# Recognizing a Loop-Rich Site on NADH Dehydrogenase Subunit E

A surface that mixes nonpolar side chains with hydroxyls, charges and exposed backbone poses a chemical problem: a binder must cover the greasy parts without leaving polar groups buried and unpaired. Here the surface belongs to NADH dehydrogenase subunit E from Bacillota, possibly a single domain of it, and its partner is a helical minibinder of 94 residues.

Target sequence: MKTIKICVGSSCHLKGSYEVIQIFQSLIEKHQLQEVLELRAAFCLGHCTEAVSVMGPNEEVLAVSPDDAEKLFEAVIKPQLGKE

Starting binder: SSLRRPVLTLIRIFREYEDRGQEDKAFSTGLTIVRLLVRQLGSLRAVARELRRSFRRQGYDDEAHFFEDMAAEASSKRHFVRLMEHRVRIAESL

This is the structural model for those sequences.
């Protein structure tokens, strides 16, 4: 089980963190990843980013906009779940 | 002050939830601290200052920053509580 943490602080909320959460929840269901990936809310991830701060499965902080959330999930996050 | 012991106890409980990866309960405990301070302190500025001080004293700089930014967004103590309640609902939905 790997974890993604999504910042819900005021700055990230204004940048669309709740929308990113909803998109990621939908993608987890679409790809049937419920047994390998979980989402958690974070108070603050300690980074100034231009988009929503997200800690990925390998504990790197990513900047995710709602507009790019699906592409980033498919291209970056999902491969990290099967990476060896 | 009479707030120091209850707040420190709640932050200890918060730490236990964080250590166990129980983020929904960590956010809920944060709301409990906010409600306690809102009831006891007369202004939003006093609430924000005490949250920042208490969390930083325990090594939780990220959480102190979270509360500071949320207090800057809020227009009143009541609004601050509603903002925090919203974040608890988000965390509980995950």
């Amino acid at each position: 089980m790997k974890t993604i943490k999504i910042c819900v602080g005021s700055s990230c909320h204004l940048k669309g963190s709740y929308e990113v959460i909803q998109i990621f929840q939908s993608l987890i269901e679409k790809h049937q990843l419920q047994e390998v990936l979980e989402l958690r809310a974070a108070f603050c991830l300690g980074h100034c980013t231009e988009a929503v701060s997200v800690m990925g499965p390998n504990e790197e902080v990513l900047a995710v906009s709602p507009d790019d959330a699906e592409k980033l999930f498919e291209a970056v996050i999902k491969p990290q779940l099967g990476k060896e | 002050s009479s707030l120091r012991r209850p707040v420190l106890t709640l932050i200890r409980i918060f730490r236990e939830y964080e250590d166990r990866g129980q983020e929904d309960k960590a956010f809920s405990t944060g709301l409990t601290i906010v409600r306690l301070l809102v009831r006891q302190l007369g202004s939003l500025r006093a609430v924000a200052r005490e949250l920042r001080r208490s969390f930083r004293r325990q090594g939780y700089d990220d959480e102190a920053h979270f509360f500071e930014d949320m207090a800057a967004e809020a227009s009143s103590k009541r609004h601050f509580v509603r903002l925090m309640e919203h974040r608890v609902r988000i965390a509980e939905s995950l």

Nothing here has been assayed, so all structures and effects on binding are a model's predictions. Each trial makes swaps in the binder and is compared with the incumbent, the best design so far.

## 1. F27N + I90S

Binder F27 lies against target V8, A41, A42 and F43, while binder I90 meets target Y18. The swaps are predicted to be very harmful. No reliable binding arrangement emerges, probably because small polar side chains cover these nonpolar patches poorly.

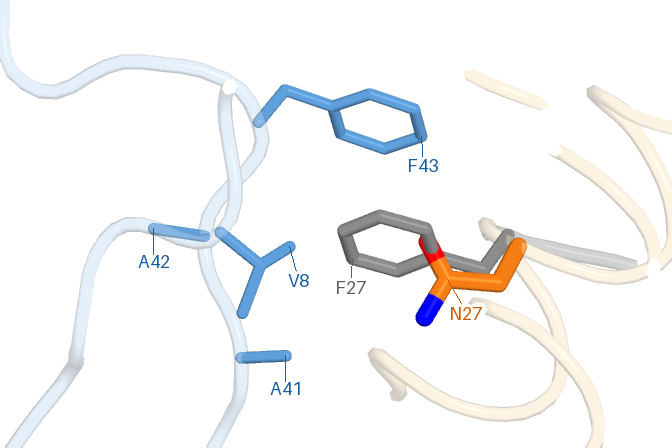
F27N overlaid on the incumbent's pose, with the old side chain gray, the new one orange, and target V8, A41, A42 and F43 blue. In every panel, a dashed line is a polar contact in that particular model; the text goes by what most predictions agree on, which may be fewer bonds.

## 2. F66P + D69N

In binder helix 4, F66 covers target V8, G9 and F43, and D69 grazes target S10. This pair is expected to reduce affinity sharply. The binder's placement becomes uncertain; proline removes an aromatic ring and may also distort the helix.

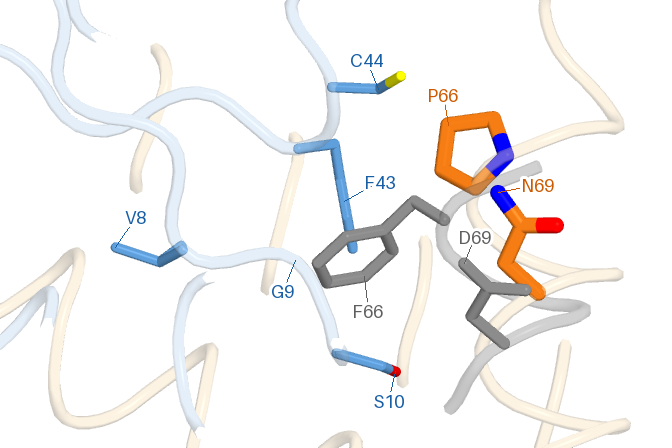
F66P + D69N beside target V8, G9, S10, F43 and C44.

## 3. D62E + A91L

Binder D62 rests on target C44, and binder A91 just reaches target A41. Enlarging both is predicted to diminish binding greatly. Crowding is plausible, but there is no dependable structure to show it.

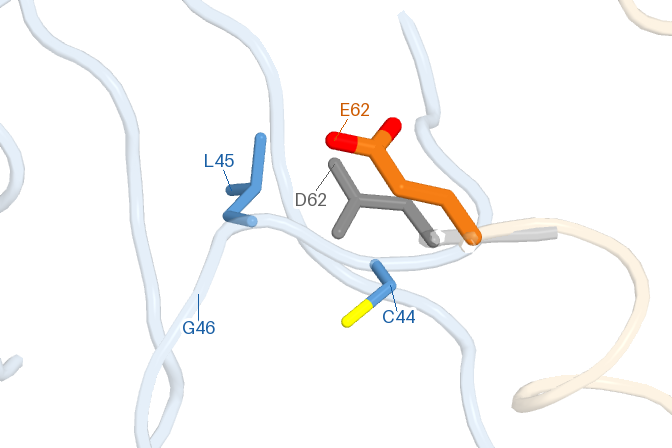
D62E near target C44, L45 and G46.

## 4. F66R + R87P

Binder F66 contacts target V8, G9 and F43. Binder R87 lies along target V8 and H13 and hydrogen-bonds to the V8 backbone. Replacing them is predicted to be severely harmful. The complex is left unresolved, perhaps because a charge enters a nonpolar patch while proline strains helix 5.

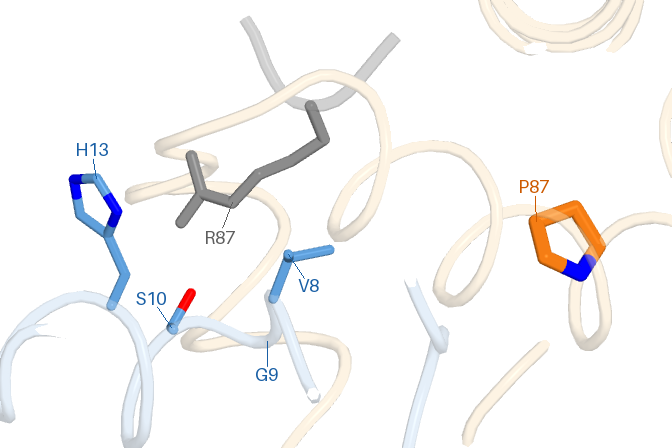
R87P overlaid on the incumbent's pose, with target V8, G9, S10 and H13.

## 5. A26I + F66I

Binder A26 brushes target F43, which binder F66 covers along with target V8 and G9. The two isoleucines are expected to reduce affinity substantially. No clear docking results, and their branched shape may fit poorly where a methyl group and a flat ring sit.

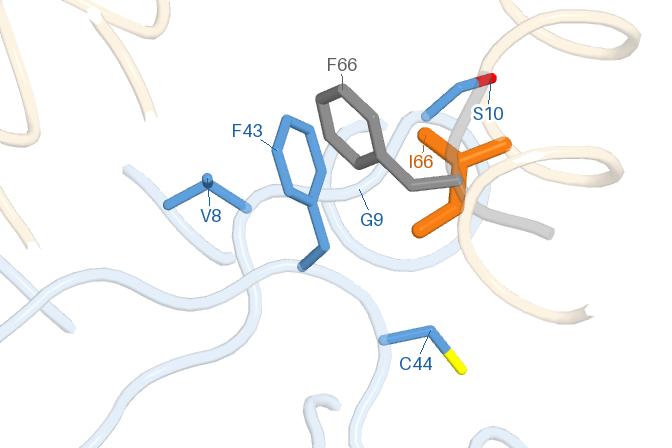
F66I among target V8, G9, S10, F43 and C44.

## 6. E63F + A91I

Binder E63 leans on target F43, and binder A91 skims target A41. The change is predicted to diminish binding steeply. The geometry is uncertain, but the added nonpolar bulk may simply lack room.

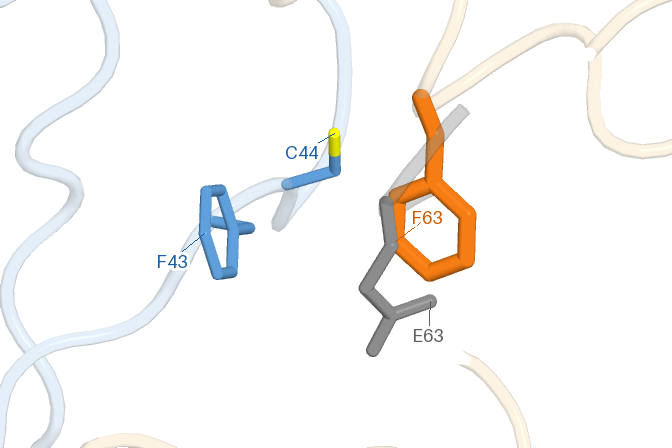
E63F beside target F43 and C44.

## 7. F27D + E63D

Binder F27 spans target V8, A41, A42 and F43, with binder E63 also against F43. Aspartate at both positions is predicted to be highly harmful. The model cannot place this variant with confidence; burying a carboxylate in place of the ring is likely costly.

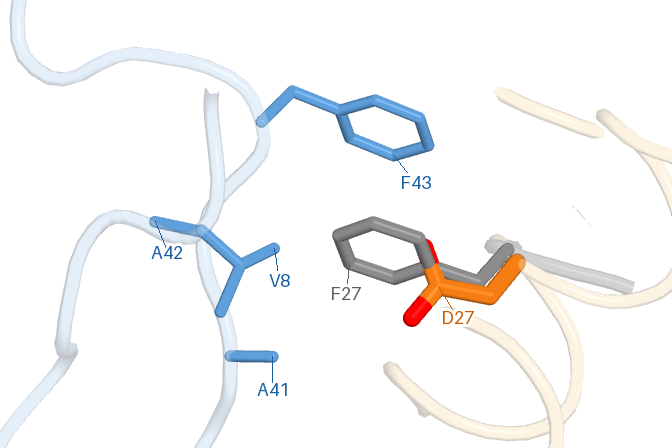
F27D overlaid on the incumbent's pose, facing target V8, A41, A42 and F43.

## 8. E23R + E63D

Binder E23 forms a salt bridge with target K5 and touches target R40, while binder E63 meets target F43. These swaps are expected to reduce affinity greatly. No trustworthy complex results. Arginine may be repelled by the target's positive charges, though shortening E63 could also contribute.

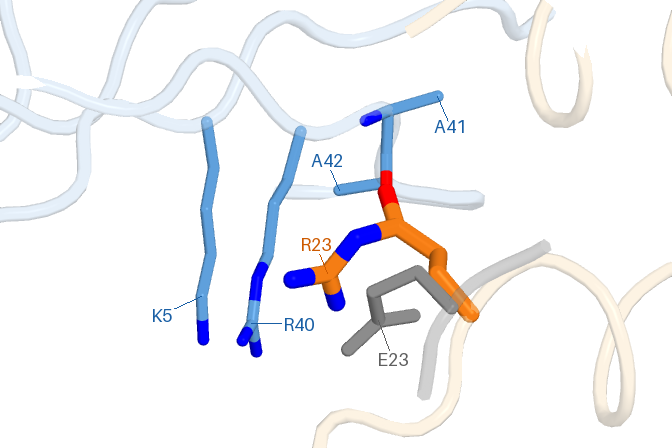
E23R near target K5, R40, A41 and A42.

## 9. F14Y + F66Y

Binder F14 and F66 both touch target F43, and F66 also reaches target V8 and G9. Adding a hydroxyl to each ring is predicted to diminish binding drastically. The binding mode becomes unclear, possibly because a hydroxyl finds neither space nor a hydrogen-bond partner.

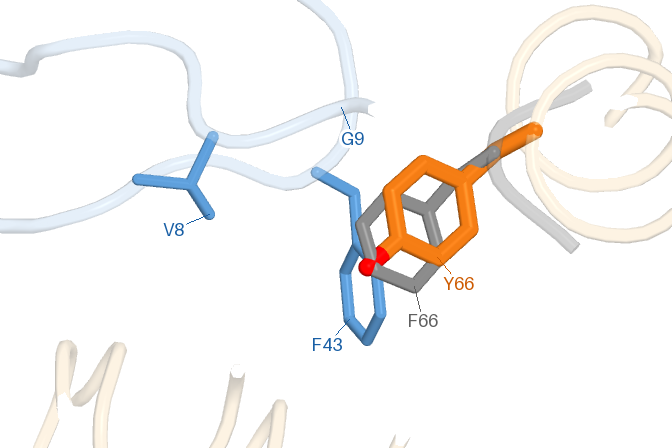
F66Y with target V8, G9 and F43.

## 10. F27D + I90V

Binder F27 sits over target V8, A41, A42 and F43, and binder I90 against target Y18. The pair is predicted to be very harmful, leaving the starting design as incumbent. Placement is again unreliable. As in trial 7, trading the ring for a charge is the likely cause, although neither trial isolates it.

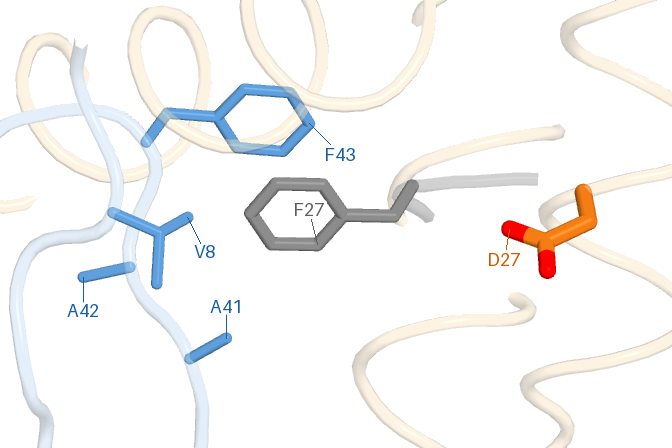
F27D superimposed on the incumbent's pose, beside target V8, A41, A42 and F43.

## 11. G30A + D69E

Binder G30 has no consistent target contact, and binder D69 only grazes target S10. Together the swaps are predicted to boost binding, and both pass into the new incumbent. A30 now touches target F43, while E69 hydrogen-bonds to target S11. Alanine may fill a small gap and steady helix 2, and glutamate has longer reach, but their contributions cannot be separated.

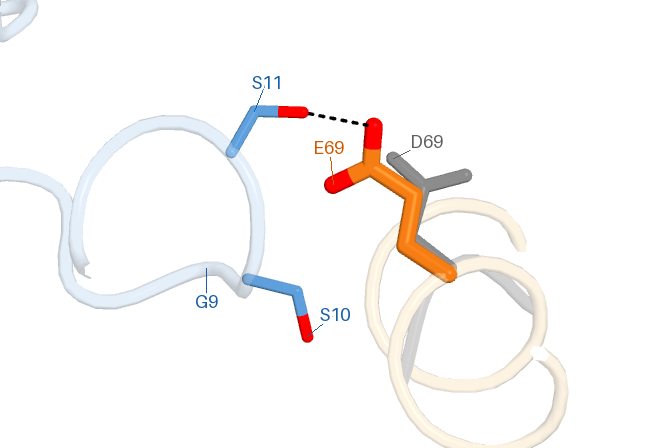
D69E near target G9, S10 and S11.

## 12. E18D + M70E

Binder E18 lightly touches target F43, as binder M70 does target S10. The variant is expected to reduce affinity sharply and is set aside.

D18 makes no lasting contact. E70 lies against target G9 and S10 and hydrogen-bonds to the S10 side chain and backbone, and binder R87 also bonds to S10. However, binder E69 and E73 lose their bonds to target S11 and S10, respectively. The new bonds may not repay the cost of stripping water from a carboxylate among acidic neighbors.

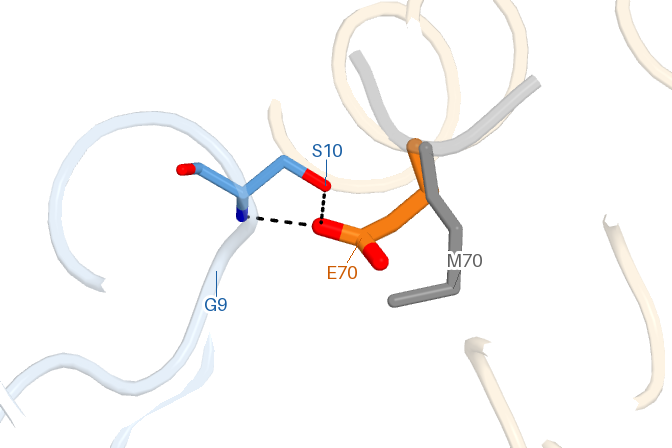
M70E beside target G9 and S10.

## 13. E63T + L94F

Binder E63 contacts target F43, and the binder's terminal L94 nestles among target Q25, L39, R40 and A41. This combination is predicted to be harmful, so the incumbent stands.

T63 still meets F43, while F94 exchanges target Q25 for target I21. Target R40 loses a hydrogen bond to the backbone of binder G21 and a salt bridge with binder E23, suggesting that the swaps disturb the fit along this strand.

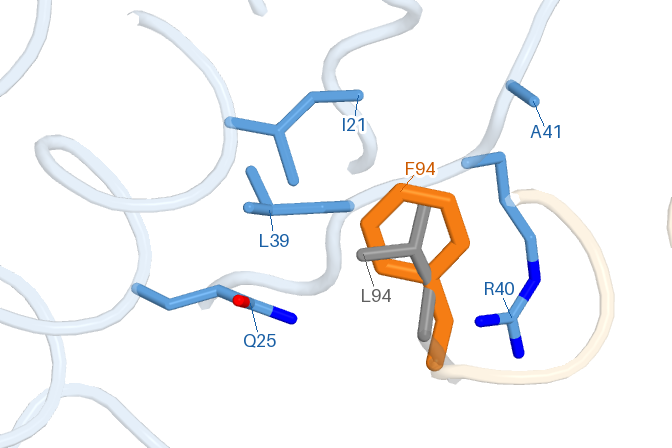
L94F among target I21, Q25, L39, R40 and A41.

## 14. F27V + R87E

Binder F27 covers target V8, A41, A42 and F43, while binder R87 touches target V8 and H13 and bonds to the V8 backbone. The swaps are predicted to diminish binding severely. No convincing arrangement is found. Valine is probably too small for the patch, and glutamate cannot replace arginine as a hydrogen-bond donor.

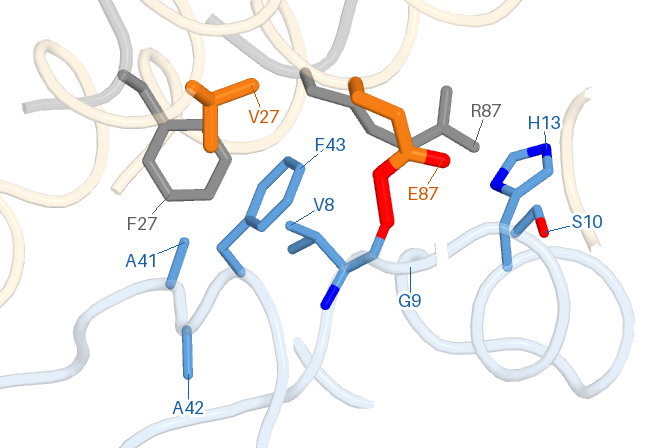
F27V + R87E with target V8, H13, A41, A42 and F43.

## 15. D19E + H65R

Binder D19 makes no regular target contact, and binder H65 brushes target C44. The pair is predicted to be harmless, with binding about unchanged, and is not kept. E19 remains unengaged, R65 settles against C44, and binder E69 loses its bond to target S11. Gain and loss may cancel, or both may matter little.

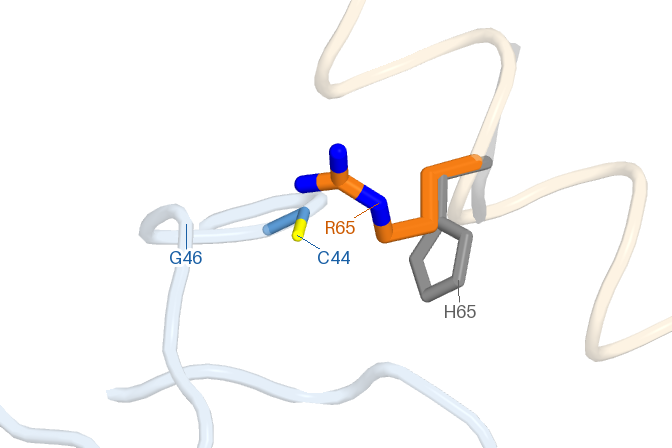
H65R near target C44 and G46.

## 16. E23M + D62N

In the incumbent, binder E23 forms salt bridges with target K5 and R40, and binder D62 rests on target C44. Removing both charges is expected to enhance affinity, and this variant becomes the incumbent.

M23 lies against target R40 and F43, and N62 keeps the C44 contact. The salt bridges disappear, as does the backbone bond from binder G21 to R40. Nonpolar coverage may be worth more here than ion pairing, though the neutral amide at position 62 could also explain the gain.

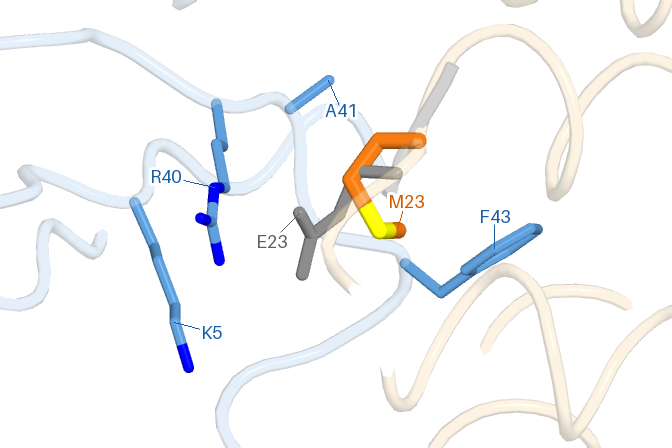
E23M beside target K5, R40, A41 and F43.

## 17. F14L + E16R

Binder F14 touches target F43, whereas binder E16 has no stable contact with the target. The swaps are predicted to be helpful, and both are kept.

L14 still meets F43, and binder E18 and A26 now sit against that ring too. The smaller leucine may let its neighbors close in. R16 remains unengaged, so contacts cannot explain any contribution it makes.

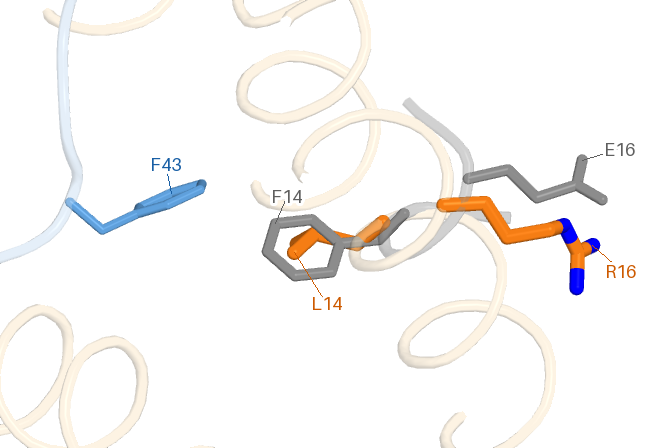
F14L + E16R with target F43.

## What the target asks of a binder

The best design overall carries F14L + E16R + E23M + G30A + D62N + D69E. It is predicted to bind far better than the start, with a confidently modelled interface.

Final binder: SSLRRPVLTLIRILRRYEDRGQMDKAFSTALTIVRLLVRQLGSLRAVARELRRSFRRQGYDNEAHFFEEMAAEASSKRHFVRLMEHRVRIAESL

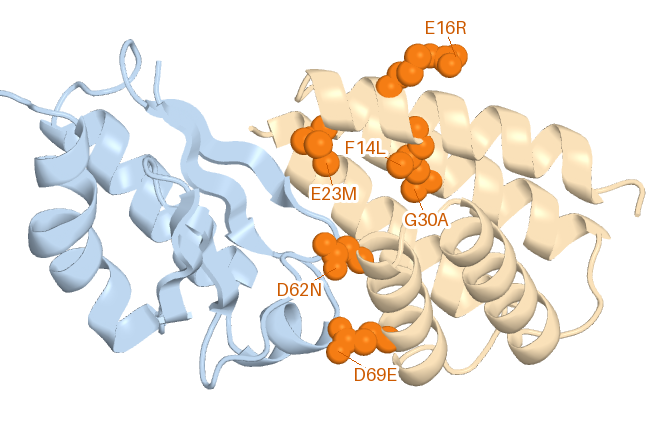
The final complex, with the target pale blue, the binder pale orange, and side chains that differ from the start as orange spheres.

The predictions favor a snug, largely nonpolar enclosure for target F43. Binder F27 and F66 supply flat rings that also cover target V8, and every variant replacing either fares far worse. Around them, the preferred binder has leucine at 14, flexible methionine at 23, small alanines at 26 and 30, and long glutamates at 18 and 63.

Elsewhere, the favored design pairs binder E69 and E73 with the hydroxyls of target S11 and S10, and binder R87 with the target V8 backbone. Neutral binder N62 joins binder H65 at target C44. Aliphatic binder I90 meets target Y18, and binder L94 lies against target Q25 and the L39 to A41 strand.

The predictions argue against polar or smaller replacements for the central rings, prolines in contact helices, and extra bulk at binder positions 91 and 94. They also disfavor a positive charge at 23 and another acid at 70. Because all swaps come in pairs, these preferences for single positions remain inferences. Across the series, close fit appears to count for more than added bulk or added hydrogen bonds.